Designing a minibinder against ubiquitin-like protein 4A

The surface that concerns us on ubiquitin-like protein 4A, from Xenopus tropicalis, is built mostly of helices, with smaller contributions from strands and loops. It mixes aliphatic and aromatic side chains with charged ones of both signs.

Here is the target: MQLTVKALKGKEANIQVSEGDTVLAVKRLVEEKLKVPVSQQRLLFRGKALADEHCLAHYSIGPGSRLNLMVKEQVAPEGHSGGNTAWKSLSVILRKHFSPTDAERVLEYVQKDYERSLSLLSLDDIERLATRILHPQYSEATDLGFLD

And here is the starting binder, 73 residues in three helices: SPRERLEYWRAMLYNVIRGLLMAAEAGDEREAERLLRQFERRAERFKRENPGLASYVDASVRVARELFEALRQ

A model of the two together, with the target as the first chain:
């Protein structure tokens, strides 16, 4: 079956896989096609981060599915390169509006939960948020007019 | 309990922050805006149900709005 993997800046790759293939196998194909090391890849489907050890069928990924590829900047949100600017901005913004204690608590939650919560965000409202971020075959303008 | 309500709202807050960061990495500003508006609607509902937390919720909304603006740059 064929999948579309959309990377940042609108680059896309089509890959040929089977439902029994693991997410890790998919990441290896993406590395060959898009030259992104497997260790730096984060694949998302409908807002859920895909775990390397699970097969595509586990996530109900079928023919023509679209995956989003995010390139990990580094685990530590250090101040360098464009991706980490968001984390620096977050820290500054939190300190403007929360006490130092609350700002640090929120920052710690987001940092610790960033990897874990994607896999746990199948809860009611949180799943809907993640789905809405990534659901979008957004290029379907007529569907957007229909949705809400 | 008030502690449970606060922890619930904290979970909502860090999830909106994470969603905004993800949308920014994907280059998807429209989705970031939809997420922000959804968070704002949930904040209004939560404040009506939990008036003792209104200042915390208002600060949360300010953070989400400023993060959204910062990520557009």
């Amino acid at each position: 079956m064929q999948l579309t993997v959309k990377a940042l800046k609108g680059k896309e790759a089509n890959i040929q896989v089977s439902e029994g293939d693991t997410v890790l196998a998919v990441k290896r194909l993406v590395e060959e096609k898009l030259k992104v090391p497997v260790s730096q890849q984060r694949l998302l489907f409908r807002g859920k981060a895909l775990a390397d050890e699970h097969c595509l069928a586990h996530y109900s990924i079928g023919p023509g599915s679209r995956l989003n590829l995010m390139v990990k900047e580094q685990v530590a949100p250090e101040g360098h390169s464009g991706g980490n600017t968001a984390w620096k901005s977050l820290s500054v913004i939190l300190r403007k509006h929360f006490s130092p204690t609350d700002a640090e608590r929120v920052l710690e939650y987001v940092q610790k939960d960033y990897e874990r919560s994607l896999s746990l965000l199948s809860l009611d409202d949180i799943e809907r948020l993640a789905t809405r971020i990534l659901h979008p075959q957004y290029s379907e303008a007529t569907d957007l007019g229909f949705l809400d | 309990s008030p502690r449970e309500r606060l922890e619930y709202w904290r979970a909502m807050l860090y999830n909106v922050i994470r969603g905004l960061l993800m949308a920014a990495e994907a280059g998807d500003e429209r989705e970031a805006e939809r997420l922000l508006r959804q968070f704002e609607r949930r904040a209004e509902r939560f404040k009506r149900e939990n008036p003792g937390l209104a200042s915390y919720v208002d600060a949360s909304v300010r953070v989400a709005r400023e993060l959204f603006e910062a990520l557009r740059q």

None of these binders has been made or assayed, so every structure and every effect on binding is a prediction. We compare each variant with the parent sequence, meaning the best design so far. At first that is the starting binder, which cannot be placed on the target with any confidence.

1. After Arg10Glu, how well does this binder bind? About as well as before, according to the prediction. The mutation reverses a charge on the binder's first helix, but neither version has a dependable position on the target, so we have no contacts to compare. The parent sequence stays.

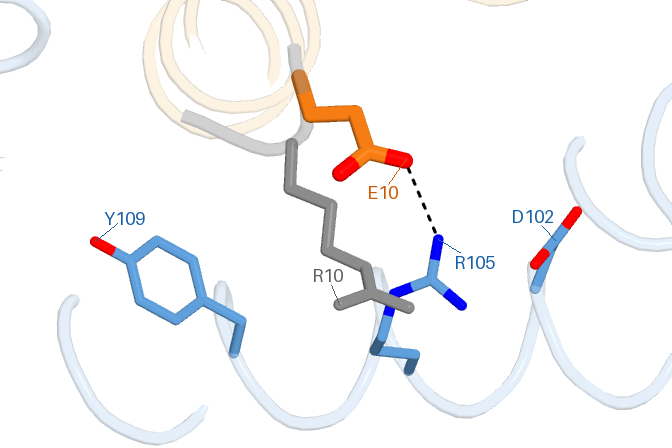
Arg10Glu is shown with the old side chain in gray, the new one in orange, and target residues Asp102, Arg105 and Tyr109 in blue. These views use one predicted model apiece and draw its polar contacts as dashes; a bond that most other predictions lack is treated as absent in the text.

2. Should we expect Asn15Leu, Glu31Gln and Ala59Pro together to enhance affinity or reduce it? They are expected to reduce it, and we drop them. No reliable contacts exist to explain why. Proline lacks the backbone hydrogen that a helix uses for bonding, so it may disturb the third helix, but we cannot single it out.

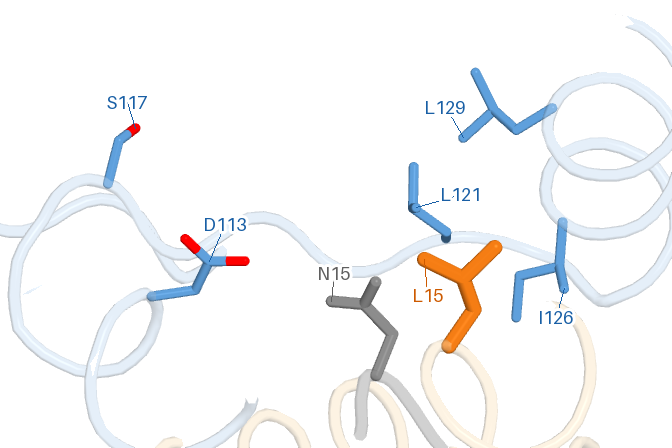
Asn15Leu is shown with target residues Asp113, Ser117 and Leu121.

3. What do Ala26Leu, Leu35Thr and Ala59His do to affinity? They have no discernible predicted effect and are not kept. Each helix receives one mutation, yet the binder's placement is as uncertain afterward as before.

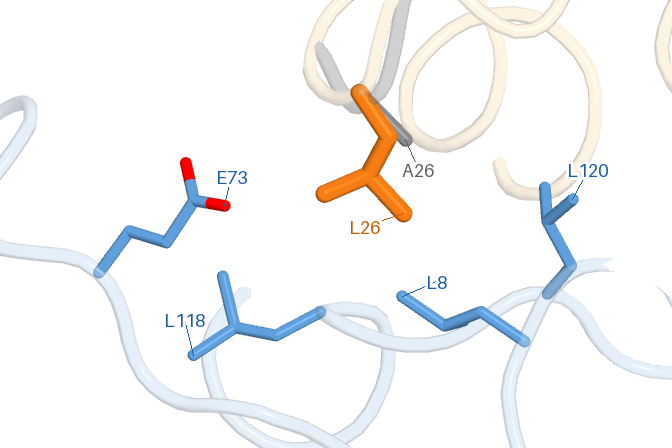
Ala26Leu is shown with target residues Leu8, Glu73, Leu118 and Leu120, the old binder overlaid on the new pose.

4. How well does the binder bind with Tyr14Met, Glu31Trp and Leu35Met? Probably much as the parent sequence does, the modelling says, so we pass over it. An aromatic ring leaves the first helix and another appears on the second, without a trustworthy interface emerging.

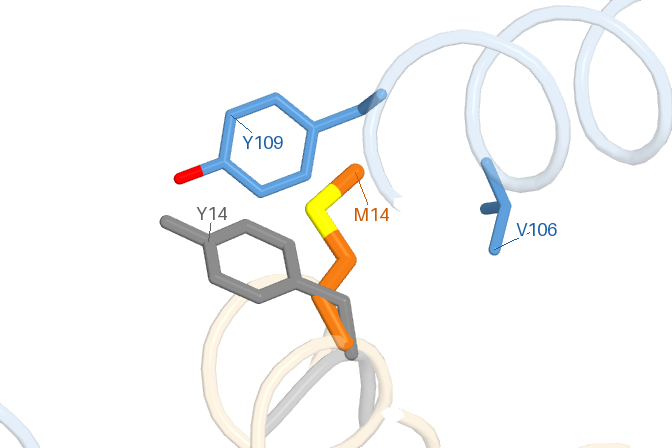
Tyr14Met is shown with target residues Val106 and Tyr109, the old binder overlaid on the new pose.

5. Are Asn15Leu and Ala59Pro, as a pair, expected to raise affinity or lower it? To lower it slightly, and they are discarded. Again there is no settled pose to inspect. A helix disturbed by proline would fit both this result and variant 2, but so would an unsuitable leucine at binder position 15.

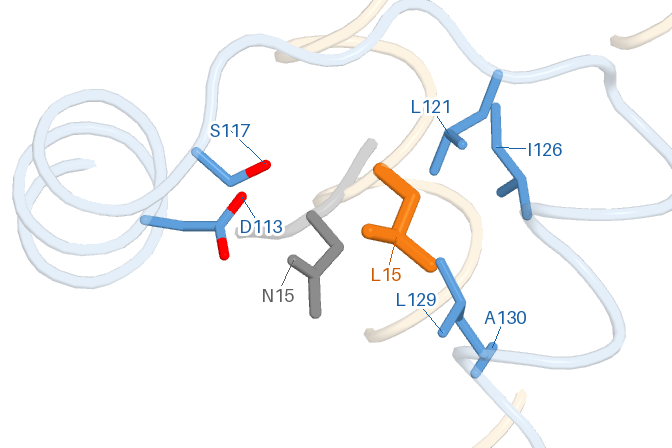
Asn15Leu is shown with target residues Asp113, Ser117, Leu121 and Ile126.

6. How do Leu35Thr and Arg62Leu affect affinity? The computed affinity hardly moves, and neither is retained. The second helix loses a hydrophobic side chain and the third gains one, while the binding site remains unresolved.

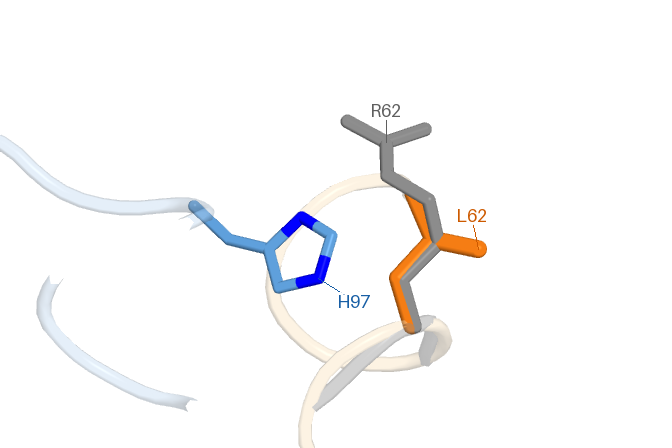
Arg62Leu is shown with target residue His97, the old binder overlaid on the new pose.

7. With Arg30Ile alone, how well does it bind? It is predicted to bind about as before. Trading a positive charge on the second helix for a branched hydrocarbon still gives no convincing placement, so the parent sequence stands.

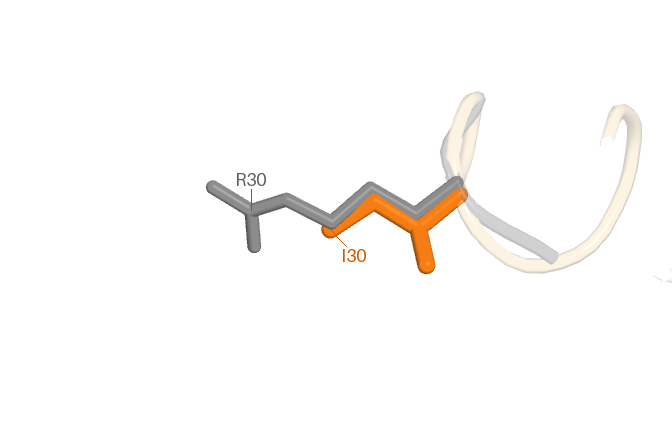
Arg30Ile is shown with the old binder overlaid on the new pose and no target residue near enough to draw.

8. Would you expect Met22Asn, Ser60Ala and Glu69Arg to strengthen binding or weaken it? The prediction is a slight weakening, and we leave them behind. Asparagine favors helices less than methionine does, which might contribute, but with both poses uncertain the contacts offer no explanation.

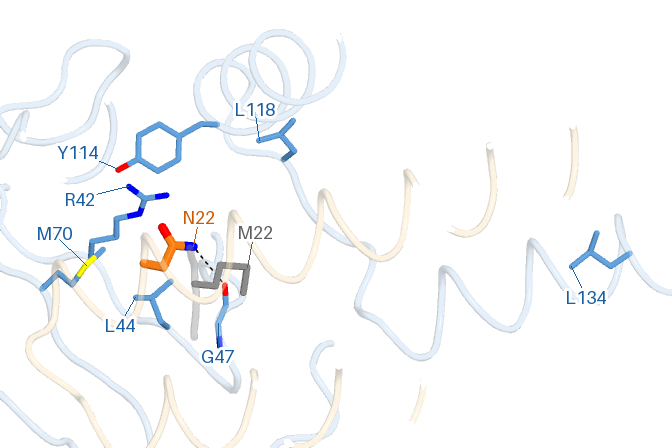
Met22Asn is shown with target residues Met70, Tyr114 and Leu118.

9. What is the effect of Leu6Arg, Tyr14Val and Asn15Arg? Predicted affinity increases, and this variant becomes the parent sequence. Where the old residues had no assignable partners, we now have an interface to read. Binder Arg6 forms a salt bridge with target Asp102, and binder Arg15 forms another with target Asp113. Between them, binder Val14 rests against target Tyr109, Val110 and Asp113. Plausibly the arginines align the first helix with these acidic sites while the compact valine lets it approach closely, though the three mutations must share the credit.

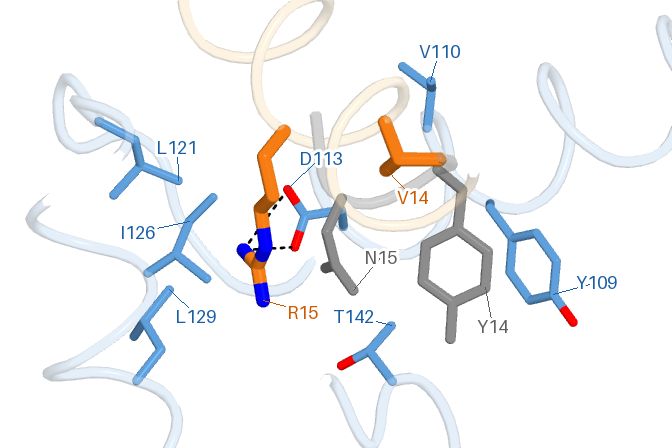
Tyr14Val and Asn15Arg are shown with target residues Tyr109, Val110 and Asp113.

10. After Leu13Val, how well does the binder hold on? Less well, by prediction, so leucine stays. In the parent sequence, Leu13 lies against target Phe98 and Val106; with valine, the binder no longer has a dependable pose. Valine is also hydrophobic, but it is shorter and less comfortable in a helix, so reach or helix stability may be what is lost.

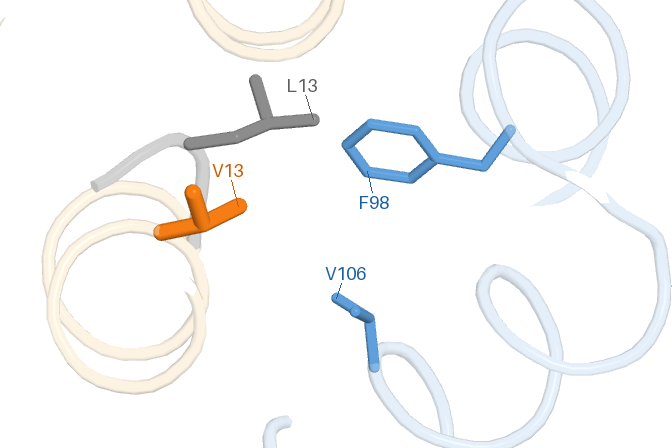
Leu13Val is shown with target residues Phe98 and Val106.

11. Are Met12Phe, Leu13Tyr and Val63Thr likely to enhance affinity or reduce it? They are expected to reduce it and are not carried forward. Binder Met12 has no consistent partner in the parent sequence, but Leu13 meets target Phe98 and Val106, and binder Val63 nestles among target Ile93, Leu94, His97 and Phe98. After the mutations, the placement becomes uncertain. Tyrosine and threonine both bring hydroxyl groups to a largely nonpolar patch, a reasonable suspect, although no mutation is isolated here.

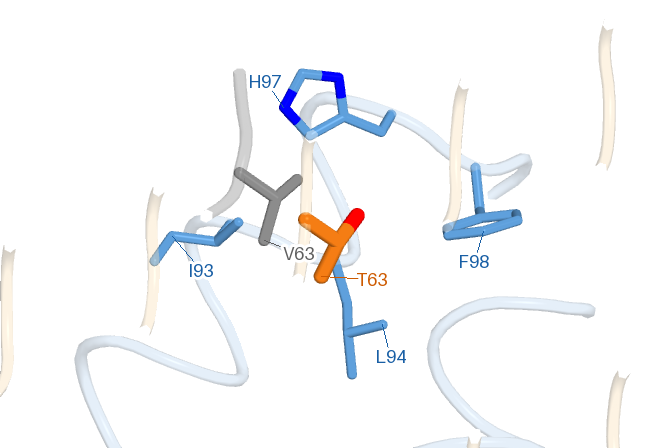
Val63Thr is shown with target residues Ile93, Leu94, His97 and Phe98.

12. What does Arg18Tyr do to affinity? Computed affinity decreases, and we keep the arginine. Binder Arg18 does two jobs, pairing its charge with target Asp113 and leaning against target Tyr114. Tyrosine could offer packing but cannot supply the positive charge, which may be why this variant finds no reliable seat.

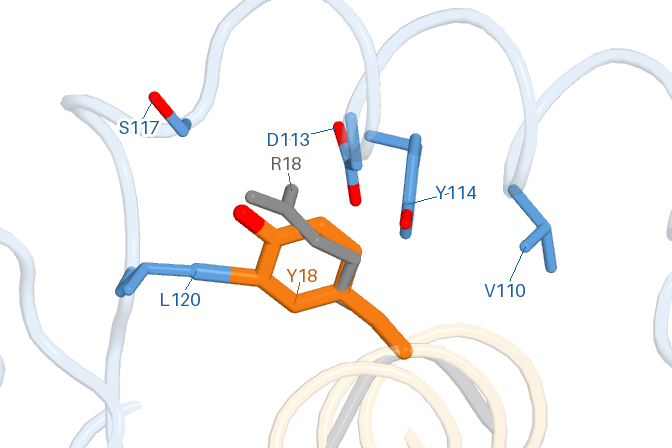
Arg18Tyr is shown with target residues Asp113, Tyr114 and Ser117, the old binder overlaid on the new pose.

13. How well does it bind once we make Arg15Val and Ala59Gln? Probably less well, the model says, so both are set aside. In the parent sequence, Arg15 bridges to target Asp113 and Ala59 touches target Phe98; the variant cannot be confidently positioned. Removing the charge could be responsible, as could pushing a longer, polar side chain against the aromatic ring.

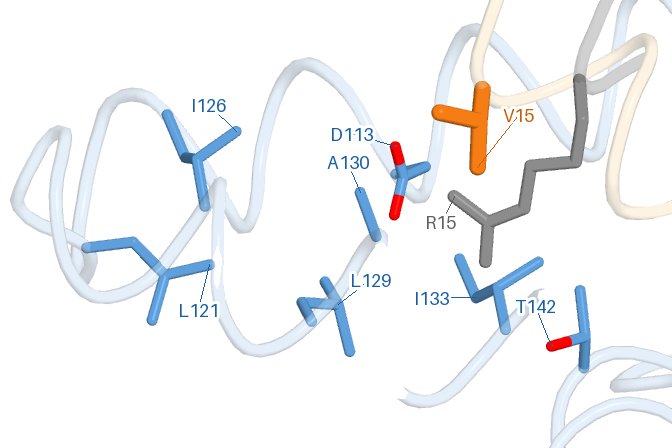
Arg15Val is shown with target residues Asp113, Leu121 and Ile126.

14. Is Leu67Phe expected to raise affinity or lower it? To raise it greatly, and this becomes the parent sequence. Binder Phe67 sits against target Leu90 and Ile93, just as the leucine does, so the broader ring may simply fill this hydrophobic surface better. The whole binder also shifts. Its Arg18 gains packing against target Asp113, and its Glu25 against target Tyr114. Meanwhile, binder Arg15 gives up its salt bridge to Asp113, and binder Leu71 leaves target Ala86. Notice that one mutation can rearrange distant contacts, and that the Arg15 bridge appears dispensable in this pose.

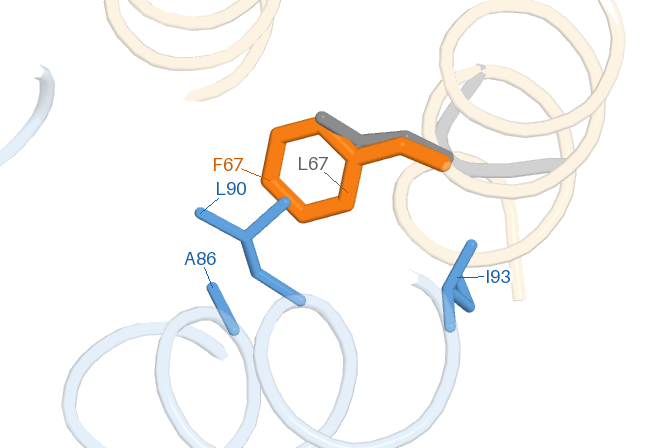
Leu67Phe is shown with target residues Ala86, Leu90 and Ile93, the old binder overlaid on the new pose.

15. How does affinity respond to Arg10Glu with Ile17Leu? It is predicted to increase, and both join the parent sequence. Binder Arg10 lies against target Val106 and Tyr109, but close to the like charge of target Arg105. Glu10 makes a salt bridge with Arg105 and keeps the Val106 contact, although it now neighbors the negative target Asp102. Binder Leu17 touches target Leu90 and Val110, as the isoleucine does. Elsewhere, binder Arg42 reaches target Leu147, binder Leu13 loses Val106, and binder Arg6 comes near Arg105. The new charge pair is a tempting explanation, but Ile17Leu arrives with it, and Arg10Glu alone makes little difference in variant 1. If it helps, it presumably needs an interface already in place.

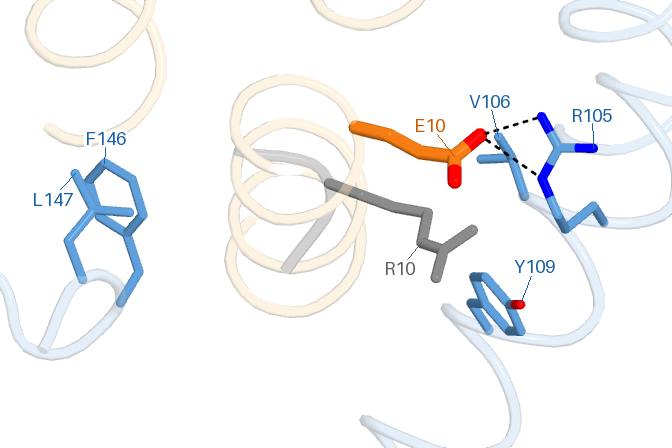
Arg10Glu is shown with target residues Arg105, Val106 and Tyr109.

16. After Val16Ser, Leu20Ile and Gln38Arg, how well does the binder bind? About as well as before, in the prediction, so the parent sequence is unchanged. Binder Val16 and Gln38 only graze target Phe146; Ser16 has no lasting contact, nor does either residue at binder position 20. The pose shifts, and target Asp148 gains salt bridges from binder Arg38 and Arg15, packing from Met12, and a hydrogen bond to its backbone from Arg42. In exchange, binder Val14 loses target Asp113 and binder Arg42 loses target Leu147. Perhaps gains and losses cancel, or perhaps contacts with the very end of a chain are worth little.

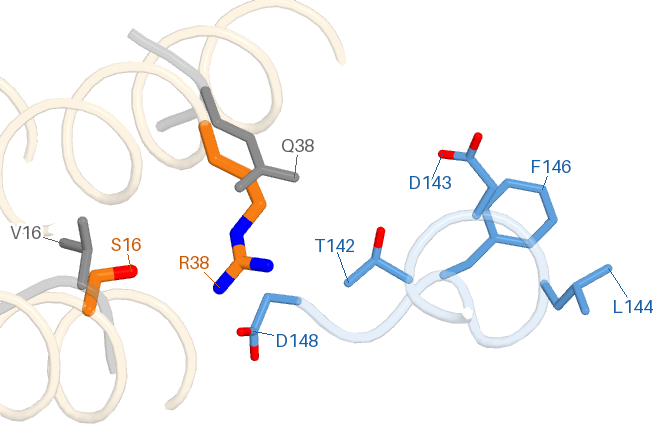
Gln38Arg and Val16Ser are shown with target residues Leu144, Phe146 and Asp148.

The best design overall is variant 15, carrying Leu6Arg, Arg10Glu, Tyr14Val, Asn15Arg, Ile17Leu and Leu67Phe. It is predicted to bind far better than the starting binder, with moderate confidence in the modelled interface.

Its sequence is: SPRERREYWEAMLVRVLRGLLMAAEAGDEREAERLLRQFERRAERFKRENPGLASYVDASVRVAREFFEALRQ

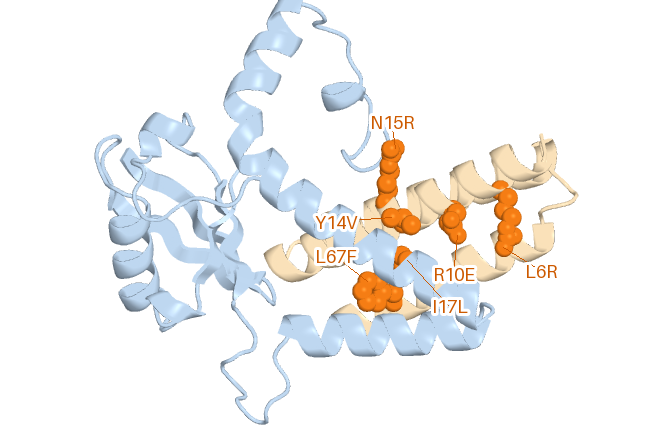
The final complex is shown with the target in pale blue, the binder in pale orange, and side chains that differ from the start as orange spheres.

So what does this target want from a binder? The predictions favor a hydrophobic center supplied by the first and third helices. Binder Phe67, the clearest single gain, covers target Leu90 and Ile93. Binder Leu13, Tyr56, Ala59 and Val63 gather around target Phe98, while binder Val14 and Leu17 meet target Val110, and binder Leu21 and Met22 meet target Tyr114.

Around that center, they favor complementary charges: binder Arg6 for target Asp102, Glu10 for target Arg105, Arg18 for target Asp113, and Glu66 for target Lys96. Hydrogen bonds from binder Glu25 to target Tyr114, and from binder Arg62 and Glu66 to target His97, add to the rim.

They argue against shortening binder Leu13 to valine or replacing Arg18 with tyrosine. Less certainly, since these mutations come in groups, they discourage polar side chains facing target Phe98 and proline in the third helix. Extra salt bridges to the target's last residue bring no evident predicted benefit.